# Designing a minibinder against a helical face of a 14-3-3 protein

A helical surface that mixes hydrocarbon with charge poses a chemical problem. A binder must cover the nonpolar side chains, yet any charged group it shields from water needs a new partner. Our target offers such a surface. It is tyrosine 3-monooxygenase/tryptophan 5-monooxygenase activation protein, beta polypeptide like isoform X1, a 14-3-3 protein from Bilateria.

Target sequence: MDKSELVQKAKLAEQAERYDDMAAAMKAVTEGDIELSNEERNLLSVAYKNVVGARRSSWRVVSSIEQKMEGSDKKQQMVKEYREKIEKELKEICNDVLVLLDKYLIPKATPAESRVFYLKMKGDYFRYLAEVAVGEEKNSIIGNSQEAYKDAFEISKAEMQPTHPIRLGLALNFSVFYYEILNSPEQACKLAKTAFDEAIAELDSLNEESYKDSTLIMQLLRDNLTLWTSDNQGEGEDAEEGQEN

Starting minibinder, 92 residues: DVVERIVRYVLRDNGLEDAVVEDVVSDGNGIFVKVRYGKGVVIVINITPLDDGMLIDVFFRDKEKGTKRSYRFILDDDDNLELVEKQELSSQ

Computed backbone of the complex, before any changes:
């Protein structure tokens, strides 16, 4: 199936809410080893965000049930095994994406925008692995996430406008990484506030093609800052942040 | 209309009641509006429909004064407009 047919299949699968099919189609496009267009890049991202998002959501529900259980040895074992099944699926999806990034996407990313997008995506999928990791491997996964975000962040500050939706989305997700993974609310707030302030200073650079994405992400940055500075620390902070464009 | 009410509020809040519009950019359904006034004043309005009204996010910048602000309003089905959040950001 040629690239054009695979892209059309991915769009059809999206409309039908069949995200596994969408991801498979865009994976096949990626494995064709030709640099993706912006449209194809976004289709790939949307597909895998939904595929992994379903597992992240399920994992949180089952994990919450597991943590609240009292005394039933048989029922606890079944819930644990179900959580482990979801974790296995989540890890397979994340590793699949990380292979695509390392083998096909990052090596071909020449424009700064593409490099930032894929390095942010690498940070994201290591962050999702970190959410479920335990034991000795967790620190390595966290380190890989942080390294990818830092690399993307340096390029975005050097090469992109503060209002660019990819730069804003990176700042948002990197701030969530500090808050949720590193338990570093001061650094999370500082990063989010700086990104928000710099975008506000350059509102003139918003254009018709990206203004919706940029303003949405600015709103998410403000929402996180409001949440993270509230006196009700710990209550609202289980909410998943990772809104991406 | 709600955009006019928002703009009037924000201009008054910033001492710009007499400001004259230089440029307006809007999408086709009025969900995004950017209004520029002279001397580096910009208001950006983003409207999100709700089941029972509208959520309205506003970003304001005055380059000459170094003022940056954000606002959040809710417009309910009874046409009540309420400011629910206002932040003054650092000035330079």
């Amino acid at each position: 199936m040629d690239k054009s047919e695979l892209v059309q299949k991915a769009k059809l699968a999206e409309q039908a809410e069949r995200y596994d099919d969408m991801a498979a189609a865009m994976k096949a496009v990626t494995e064709g080893d030709i640099e993706l267009s912006n449209e194809e890049r976004n289709l790939l991202s949307v597909a895998y965000k939904n595929v992994v998002g379903a597992r992240r959501s399920s994992w949180r529900v089952v994990s919450s049930i597991e943590q609240k259980m009292e005394g039933s040895d048989k029922k606890q074992q079944m819930v644990k095994e179900y959580r482990e099944k979801i974790e296995k699926e989540l890890k397979e999806i994340c590793n699949d994406v990380l292979v695509l990034l390392d083998k096909y996407l990052i090596p071909k990313a020449t424009p700064a925008e593409s490099r930032v997008f894929y390095l942010k995506m690498k940070g994201d999928y290591f962050r999702y692995l970190a959410e479920v990791a335990v034991g000795e491997e967790k620190n390595s996964i966290i380190g890989n996430s942080q390294e990818a975000y830092k690399d993307a962040f340096e390029i975005s500050k050097a090469e992109m406008q503060p209002t660019h939706p990819i730069r804003l989305g990176l700042a948002l997700n990197f701030s969530v990484f500090y808050y949720e993974i590193l338990n570093s609310p001061e650094q999370a707030c500082k990063l989010a506030k700086t990104a928000f302030d710099e975008a506000i200073a350059e509102l003139d650079s918003l254009n018709e093609e990206s203004y919706k994405d940029s303003t949405l992400i600015m709103q998410l940055l403000r929402d996180n800052l409001t949440l993270w500075t509230s006196d009700n620390q710990g209550e609202g902070e289980d909410a998943e942040e990772g809104q991406e464009n | 209309d709600v955009v006019e009410r928002i703009v009037r509020y924000v201009l008054r809040d910033n001492g710009l009641e007499d400001a004259v519009v230089e440029d307006v950019v809007s999408d086709g359904n009025g969900i995004f509006v950017k209004v520029r006034y002279g001397k580096g004043v910009v208001i950006v309005i983003n409207i999100t429909p709700l089941d029972d009204g509208m959520l309205i996010d506003v970003f304001f910048r005055d380059k000459e004064k170094g003022t940056k602000r954000s606002y959040r309003f809710i417009l309910d089905d009874d046409d009540n407009l309420e400011l629910v959040e206002k932040q003054e950001l650092s000035s330079q």

The binder meets the site mainly with side chains from its beta strands. Each design alters the template, meaning the best design so far, and is compared with it. All structures and outcomes here are model predictions, not laboratory measurements.

## 1. R61->K

Binder R61, on strand 4, rests against target I200 and A201, hydrogen bonds to the A201 backbone and forms a salt bridge with D204. With lysine here, the design comes out behind in the prediction, and the model cannot place it reliably. Lysine keeps the charge but lacks the flat guanidinium group, which probably lets arginine reach the backbone and the carboxylate at once.

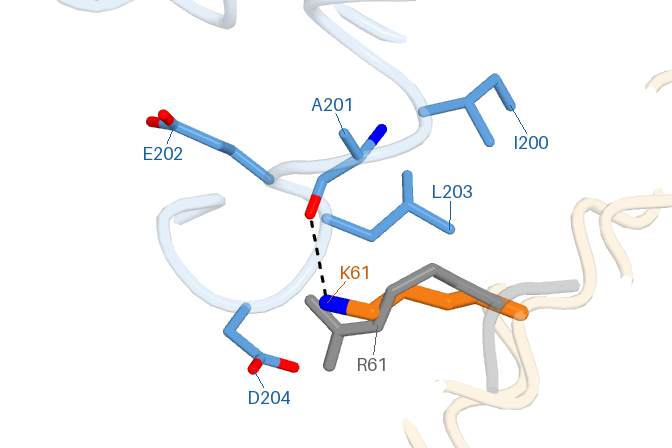
R61->K near target I200, A201 and D204, with the old side chain gray, the new one orange and target residues blue. The close-ups each come from a single predicted structure, whose polar contacts are dashed; a bond that most other predictions lack is treated as absent in the text.

## 2. F32->W/R36->Y/F59->W

On strand 2, binder F32 lies against target Y211, while R36 only grazes D204. F59, on strand 4, covers a hydrophobic patch of target F196, I200, L203 and M218. The combination is predicted to bind worse, and no dependable complex emerges. The larger rings may crowd the interface, but we cannot assign blame to any one replacement.

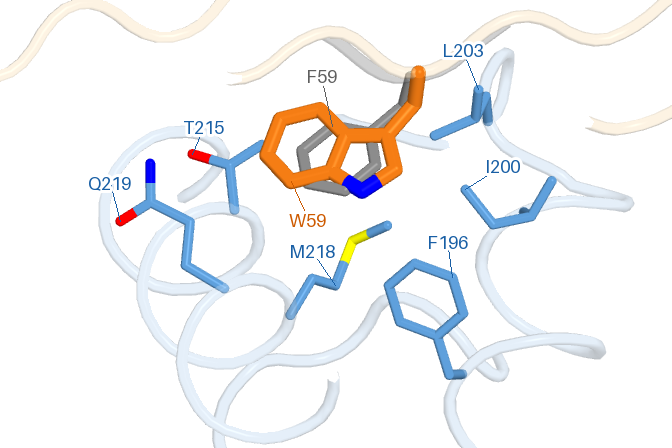
F59->W among target F196, I200, L203 and M218.

## 3. R61->W

We return to the binder arginine that contacts target I200, A201 and D204. Tryptophan is predicted to be harmful, and the binding mode becomes uncertain. Its ring offers nonpolar surface but no charge for D204. Taken with the lysine result, this suggests that the position needs both the charge and the shape of arginine.

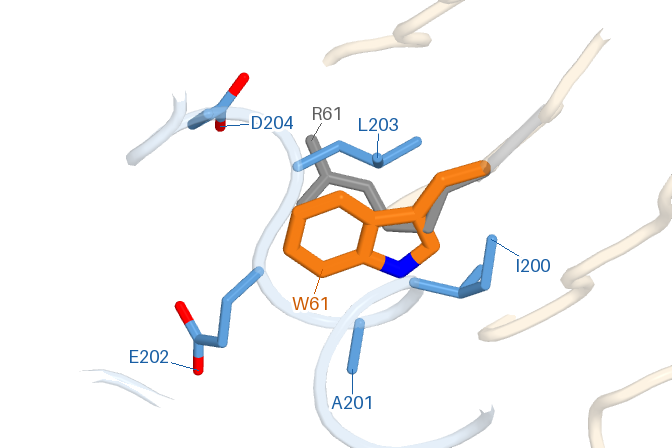
R61->W overlaid on the template's pose, near target I200, A201 and D204.

## 4. K68->E

Binder K68, on strand 5, lays its chain across target I200 and A201. Glutamate is predicted to weaken binding, with no trustworthy pose to inspect. It shortens the chain and brings a negative charge close to target D197, and either effect could be responsible.

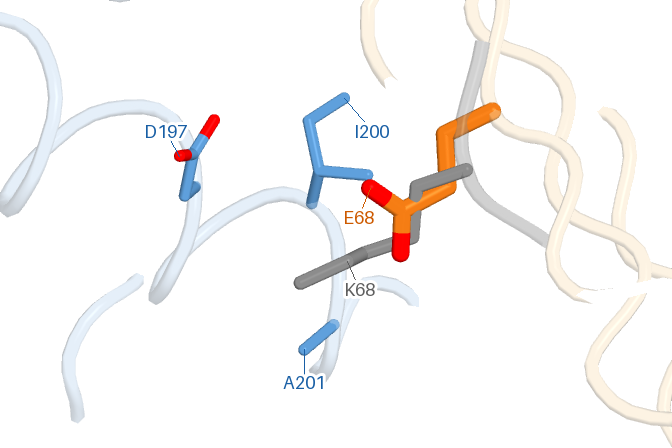
K68->E beside target D197, I200 and A201.

## 5. D27->V

Binder D27 sits in a loop, where it touches target Y211 and hydrogen bonds to it. The valine design comes out behind in the prediction and lacks a well-defined placement. Valine cannot make that hydrogen bond, and its short, branched shape may also suit the loop poorly.

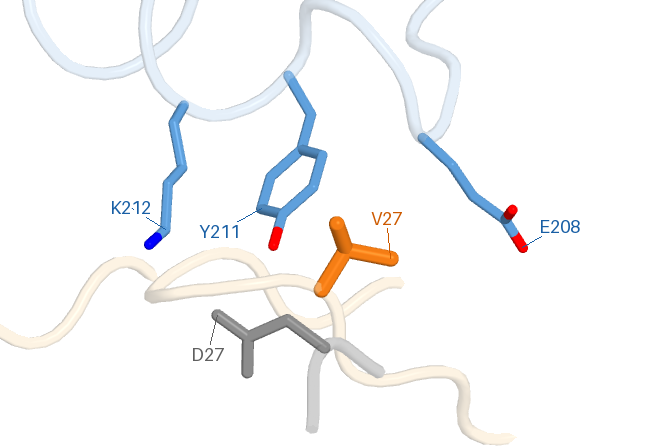
D27->V overlaid on the template's pose, near target E208, Y211 and K212.

## 6. Q87->M

Binder Q87, on strand 6, hydrogen bonds to target T226. With methionine, the design is predicted to bind far better, and it becomes the template. M87 lies against target F196 and R222, while the T226 bond disappears, as does a bond from the binder's Y71 backbone to R222. Covering an aromatic ring and the stem of an arginine with a flexible, nonpolar chain appears to be worth more than those hydrogen bonds.

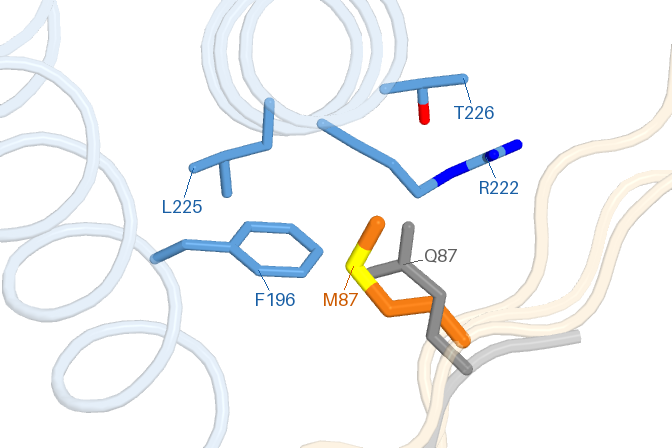
Q87->M with target F196, R222, L225 and T226.

## 7. E85->D

In this template, binder E85 on strand 6 forms a salt bridge with target R222 and a hydrogen bond to T226. Shortening it to aspartate is predicted to be helpful, so D85 is carried forward. It keeps the salt bridge and sits against R222, but no longer bonds to T226. A shorter chain may hold the ion pair with less loss of freedom.

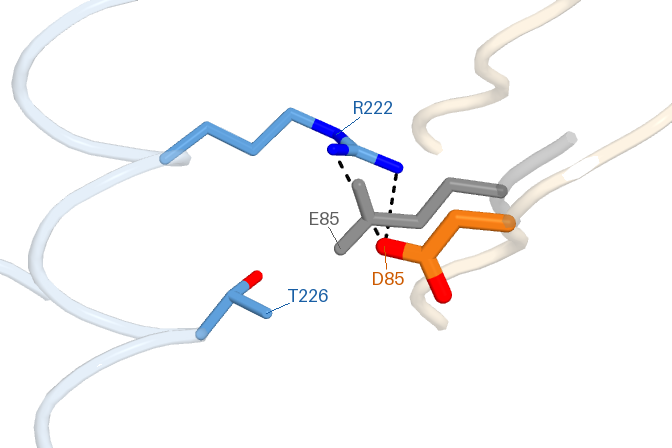
E85->D beside target R222 and T226.

## 8. K68->T

Binder K68 now lies along target D197, I200 and A201 and forms a salt bridge with D197. Threonine comes out far behind in the prediction, and the model finds no convincing arrangement. Like glutamate, it lacks both the reach and the positive charge of lysine, which probably explains why neither substitutes for it.

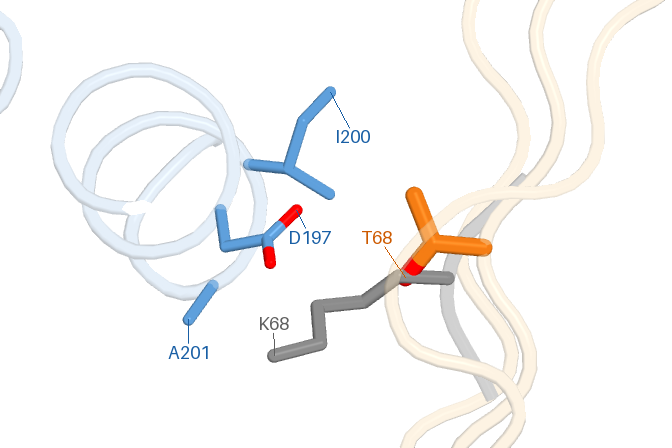
K68->T near target D197, I200 and A201.

## 9. D27->M

Binder D27 still touches and hydrogen bonds to target Y211, and here it also pairs with K212. Methionine is predicted to be harmless but no improvement, so the template keeps D27. M27 retains only the packing against Y211. The polar contacts are therefore probably dispensable, and valine's trouble may have been its shape, although it was tested on an earlier template.

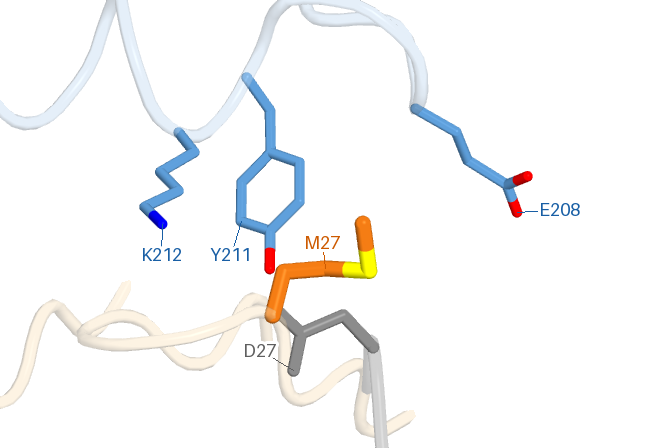
D27->M near target E208, Y211 and K212.

## 10. V42->M/I56->V/F59->Y

Binder V42, on strand 3, touches target L203. On strand 4, I56 has no consistent target contact, and F59 meets F196, L203, T215 and M218. Together, the replacements are predicted to strengthen binding, and all three enter the template.

M42 reaches target D204 as well as L203, V56 stays out of contact, and Y59 trades T215 for I200. Elsewhere, binder K34 gains a hydrogen bond to the target's L206 backbone, and binder K63 gains a salt bridge with D204. Binder N46 gives up its bond to target Q219 and settles against T215, while D57 stops packing against Q219. Fuller coverage around L203 and D204 is a plausible reason, but no single replacement can take the credit.

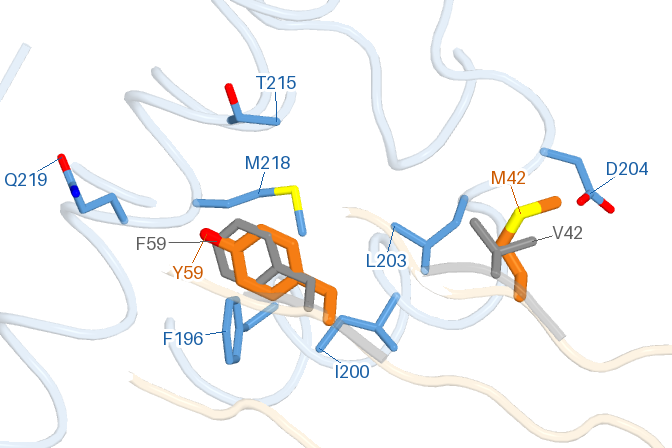
F59->Y and V42->M with target F196, I200, L203, D204 and M218.

## 11. L83->F

Binder L83, on strand 6, makes no lasting contact with the target. The phenylalanine design comes out ahead in the prediction and becomes the template. F83 makes no such contact either, yet binder V25 now touches target E208, the S70 backbone bonds to R222, and R72 lies against R222. The ring may adjust the binder's own packing, though its contacts offer no direct explanation.

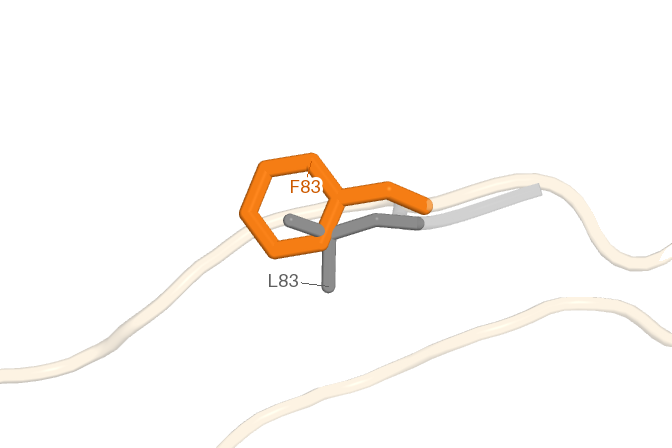
L83->F, with no target residue close enough to be drawn.

## 12. K68->T

This replacement recurs on the updated template, where binder K68 still spans target D197, I200 and A201 and pairs with D197. Again the design is predicted to bind far worse, and its position on the target is unresolved. The intervening changes do not seem to relieve the need for a long, positive side chain.

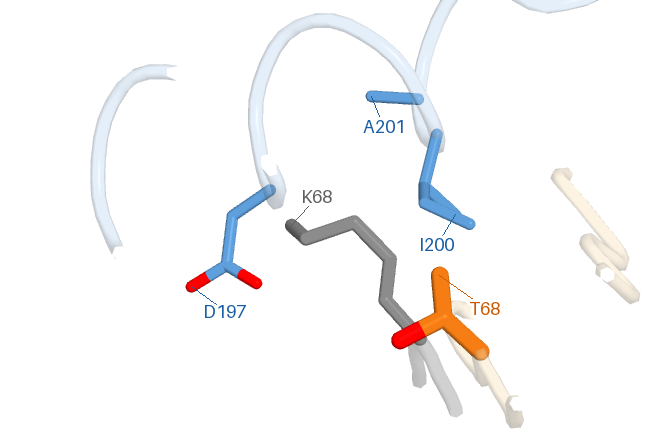
K68->T with target D197, I200 and A201.

## 13. Y59->L

Binder Y59 covers target F196, I200, L203 and M218. Leucine is predicted to weaken binding greatly, although it touches the same residues. Binder D57 regains packing against target Q219, but V25 leaves E208, N46 no longer packs against T215, and M87 leaves F196. A phenylalanine or tyrosine ring probably fills the patch in a way that seats the whole sheet. Touching the same partners does not guarantee the same fit.

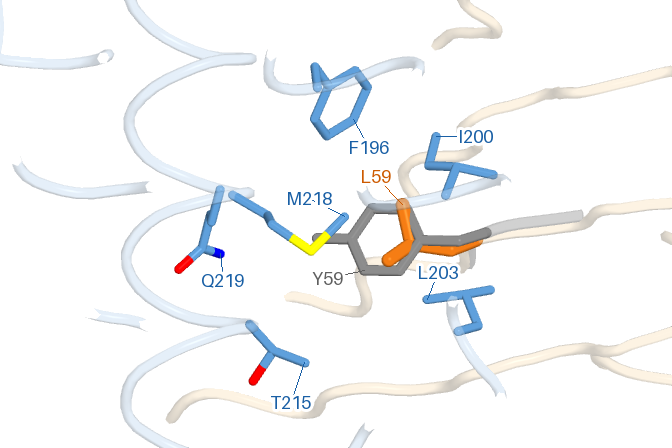
Y59->L among target F196, I200, L203 and M218.

## 14. D57->Q

Binder D57, on strand 4, hydrogen bonds to target Q219. Glutamine comes out far behind in the prediction. It keeps that bond and adds packing against Q219, and binder R36 gains a salt bridge with target D204. However, binder V25 loses E208, and M87 loses F196 and L225. The longer chain may push the sheet out of position, and removing a negative charge near target R222 may add to the cost.

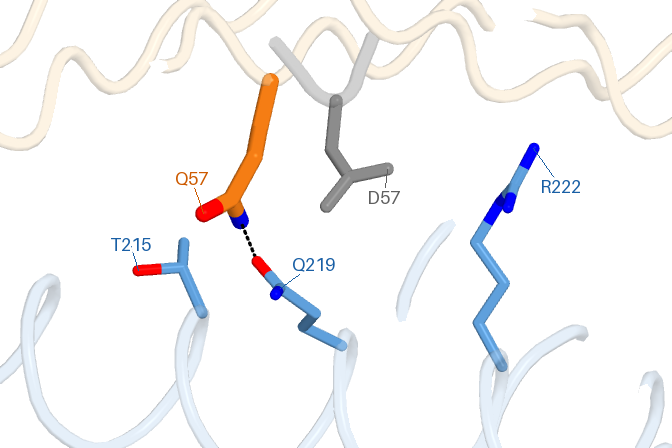
D57->Q near target T215, Q219 and R222.

## 15. D57->F

The same binder aspartate, bonded to target Q219, now gives way to an aromatic ring. This is predicted to be very harmful. F57 presses against Q219 and R222 without the hydrogen bond, and once more binder V25 loses target E208 and M87 loses F196. Both replacements at 57 are larger and neutral, so we cannot separate size from charge.

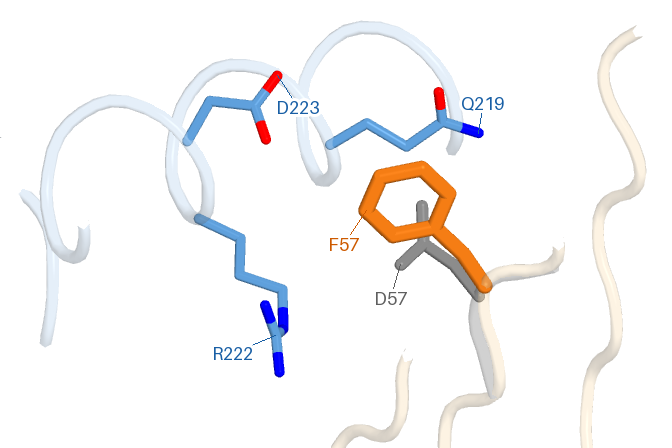
D57->F near target Q219, R222 and D223.

## 16. F32->H

Binder F32, on strand 2, rests against target L206 and Y211. With histidine, the design is predicted to bind far worse. H32 touches Y211 and K212 and makes a hydrogen bond to Y211 involving backbone, but it leaves L206. Binder V44 gains contact with Y211, while D27 loses its bond to that residue and V25 loses E208. The smaller, more polar ring probably covers this nonpolar corner less well.

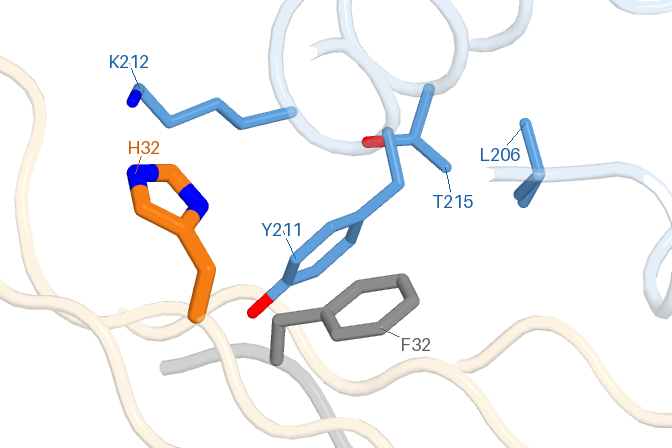
F32->H near target L206, Y211, K212 and T215.

## 17. M87->N

Binder M87 lies across target F196, R222 and L225. Asparagine is predicted to weaken binding sharply, and the model no longer settles on a clear complex. Both amides tried here, glutamine and asparagine, trail methionine, which suggests that this spot calls for a long nonpolar chain.

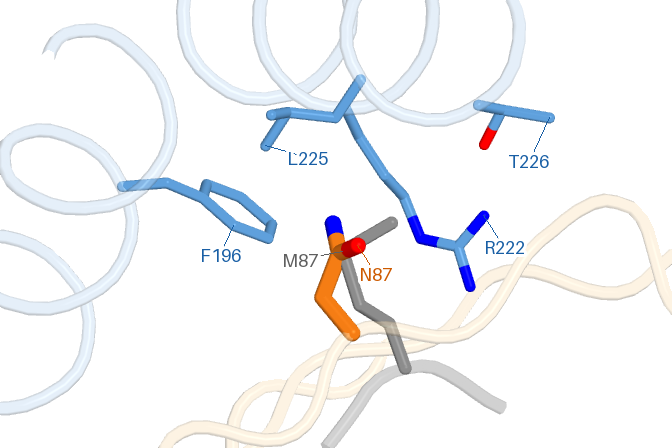
M87->N overlaid on the template's pose, near target F196, R222, L225 and T226.

## What this target wants from a binder

The best overall is design 11, which carries V42->M/I56->V/F59->Y/L83->F/E85->D/Q87->M. It is predicted to bind far better than the starting design, and its interface is modelled with confidence.

Final sequence: DVVERIVRYVLRDNGLEDAVVEDVVSDGNGIFVKVRYGKGVMIVINITPLDDGMLVDVYFRDKEKGTKRSYRFILDDDDNLEFVDKMELSSQ

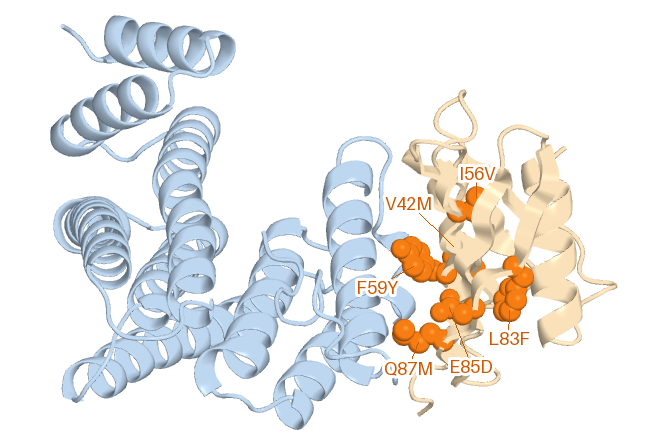
The final complex, with the target pale blue, the binder pale orange and side chains that differ from the start as orange spheres.

The predictions favor nonpolar cover over the target's hydrophobic residues. That means a tyrosine or phenylalanine ring at binder 59 over F196, I200, L203 and M218, methionine at 87 over F196, R222 and L225, and phenylalanine at 32 against L206 and Y211. M42 and V56 are supported only as part of a combination with Y59, and the predicted benefit of F83 appears indirect.

Around that cover, the predictions favor polar side chains of matching charge and length. Binder R61 serves target D204 and the A201 backbone, and K68 crosses I200 and A201 to pair with D197. Short aspartates suit position 57, facing Q219, and position 85, facing R222. Position 27 accepts either aspartate or methionine against Y211.

The predictions argue against amides at 87, leucine at 59, histidine at 32, valine at 27, larger neutral residues at 57, and the tested substitutes for R61 and K68. They also warn against judging a replacement by its own contacts alone, since keeping or adding a local contact can come with losses across the rest of the interface.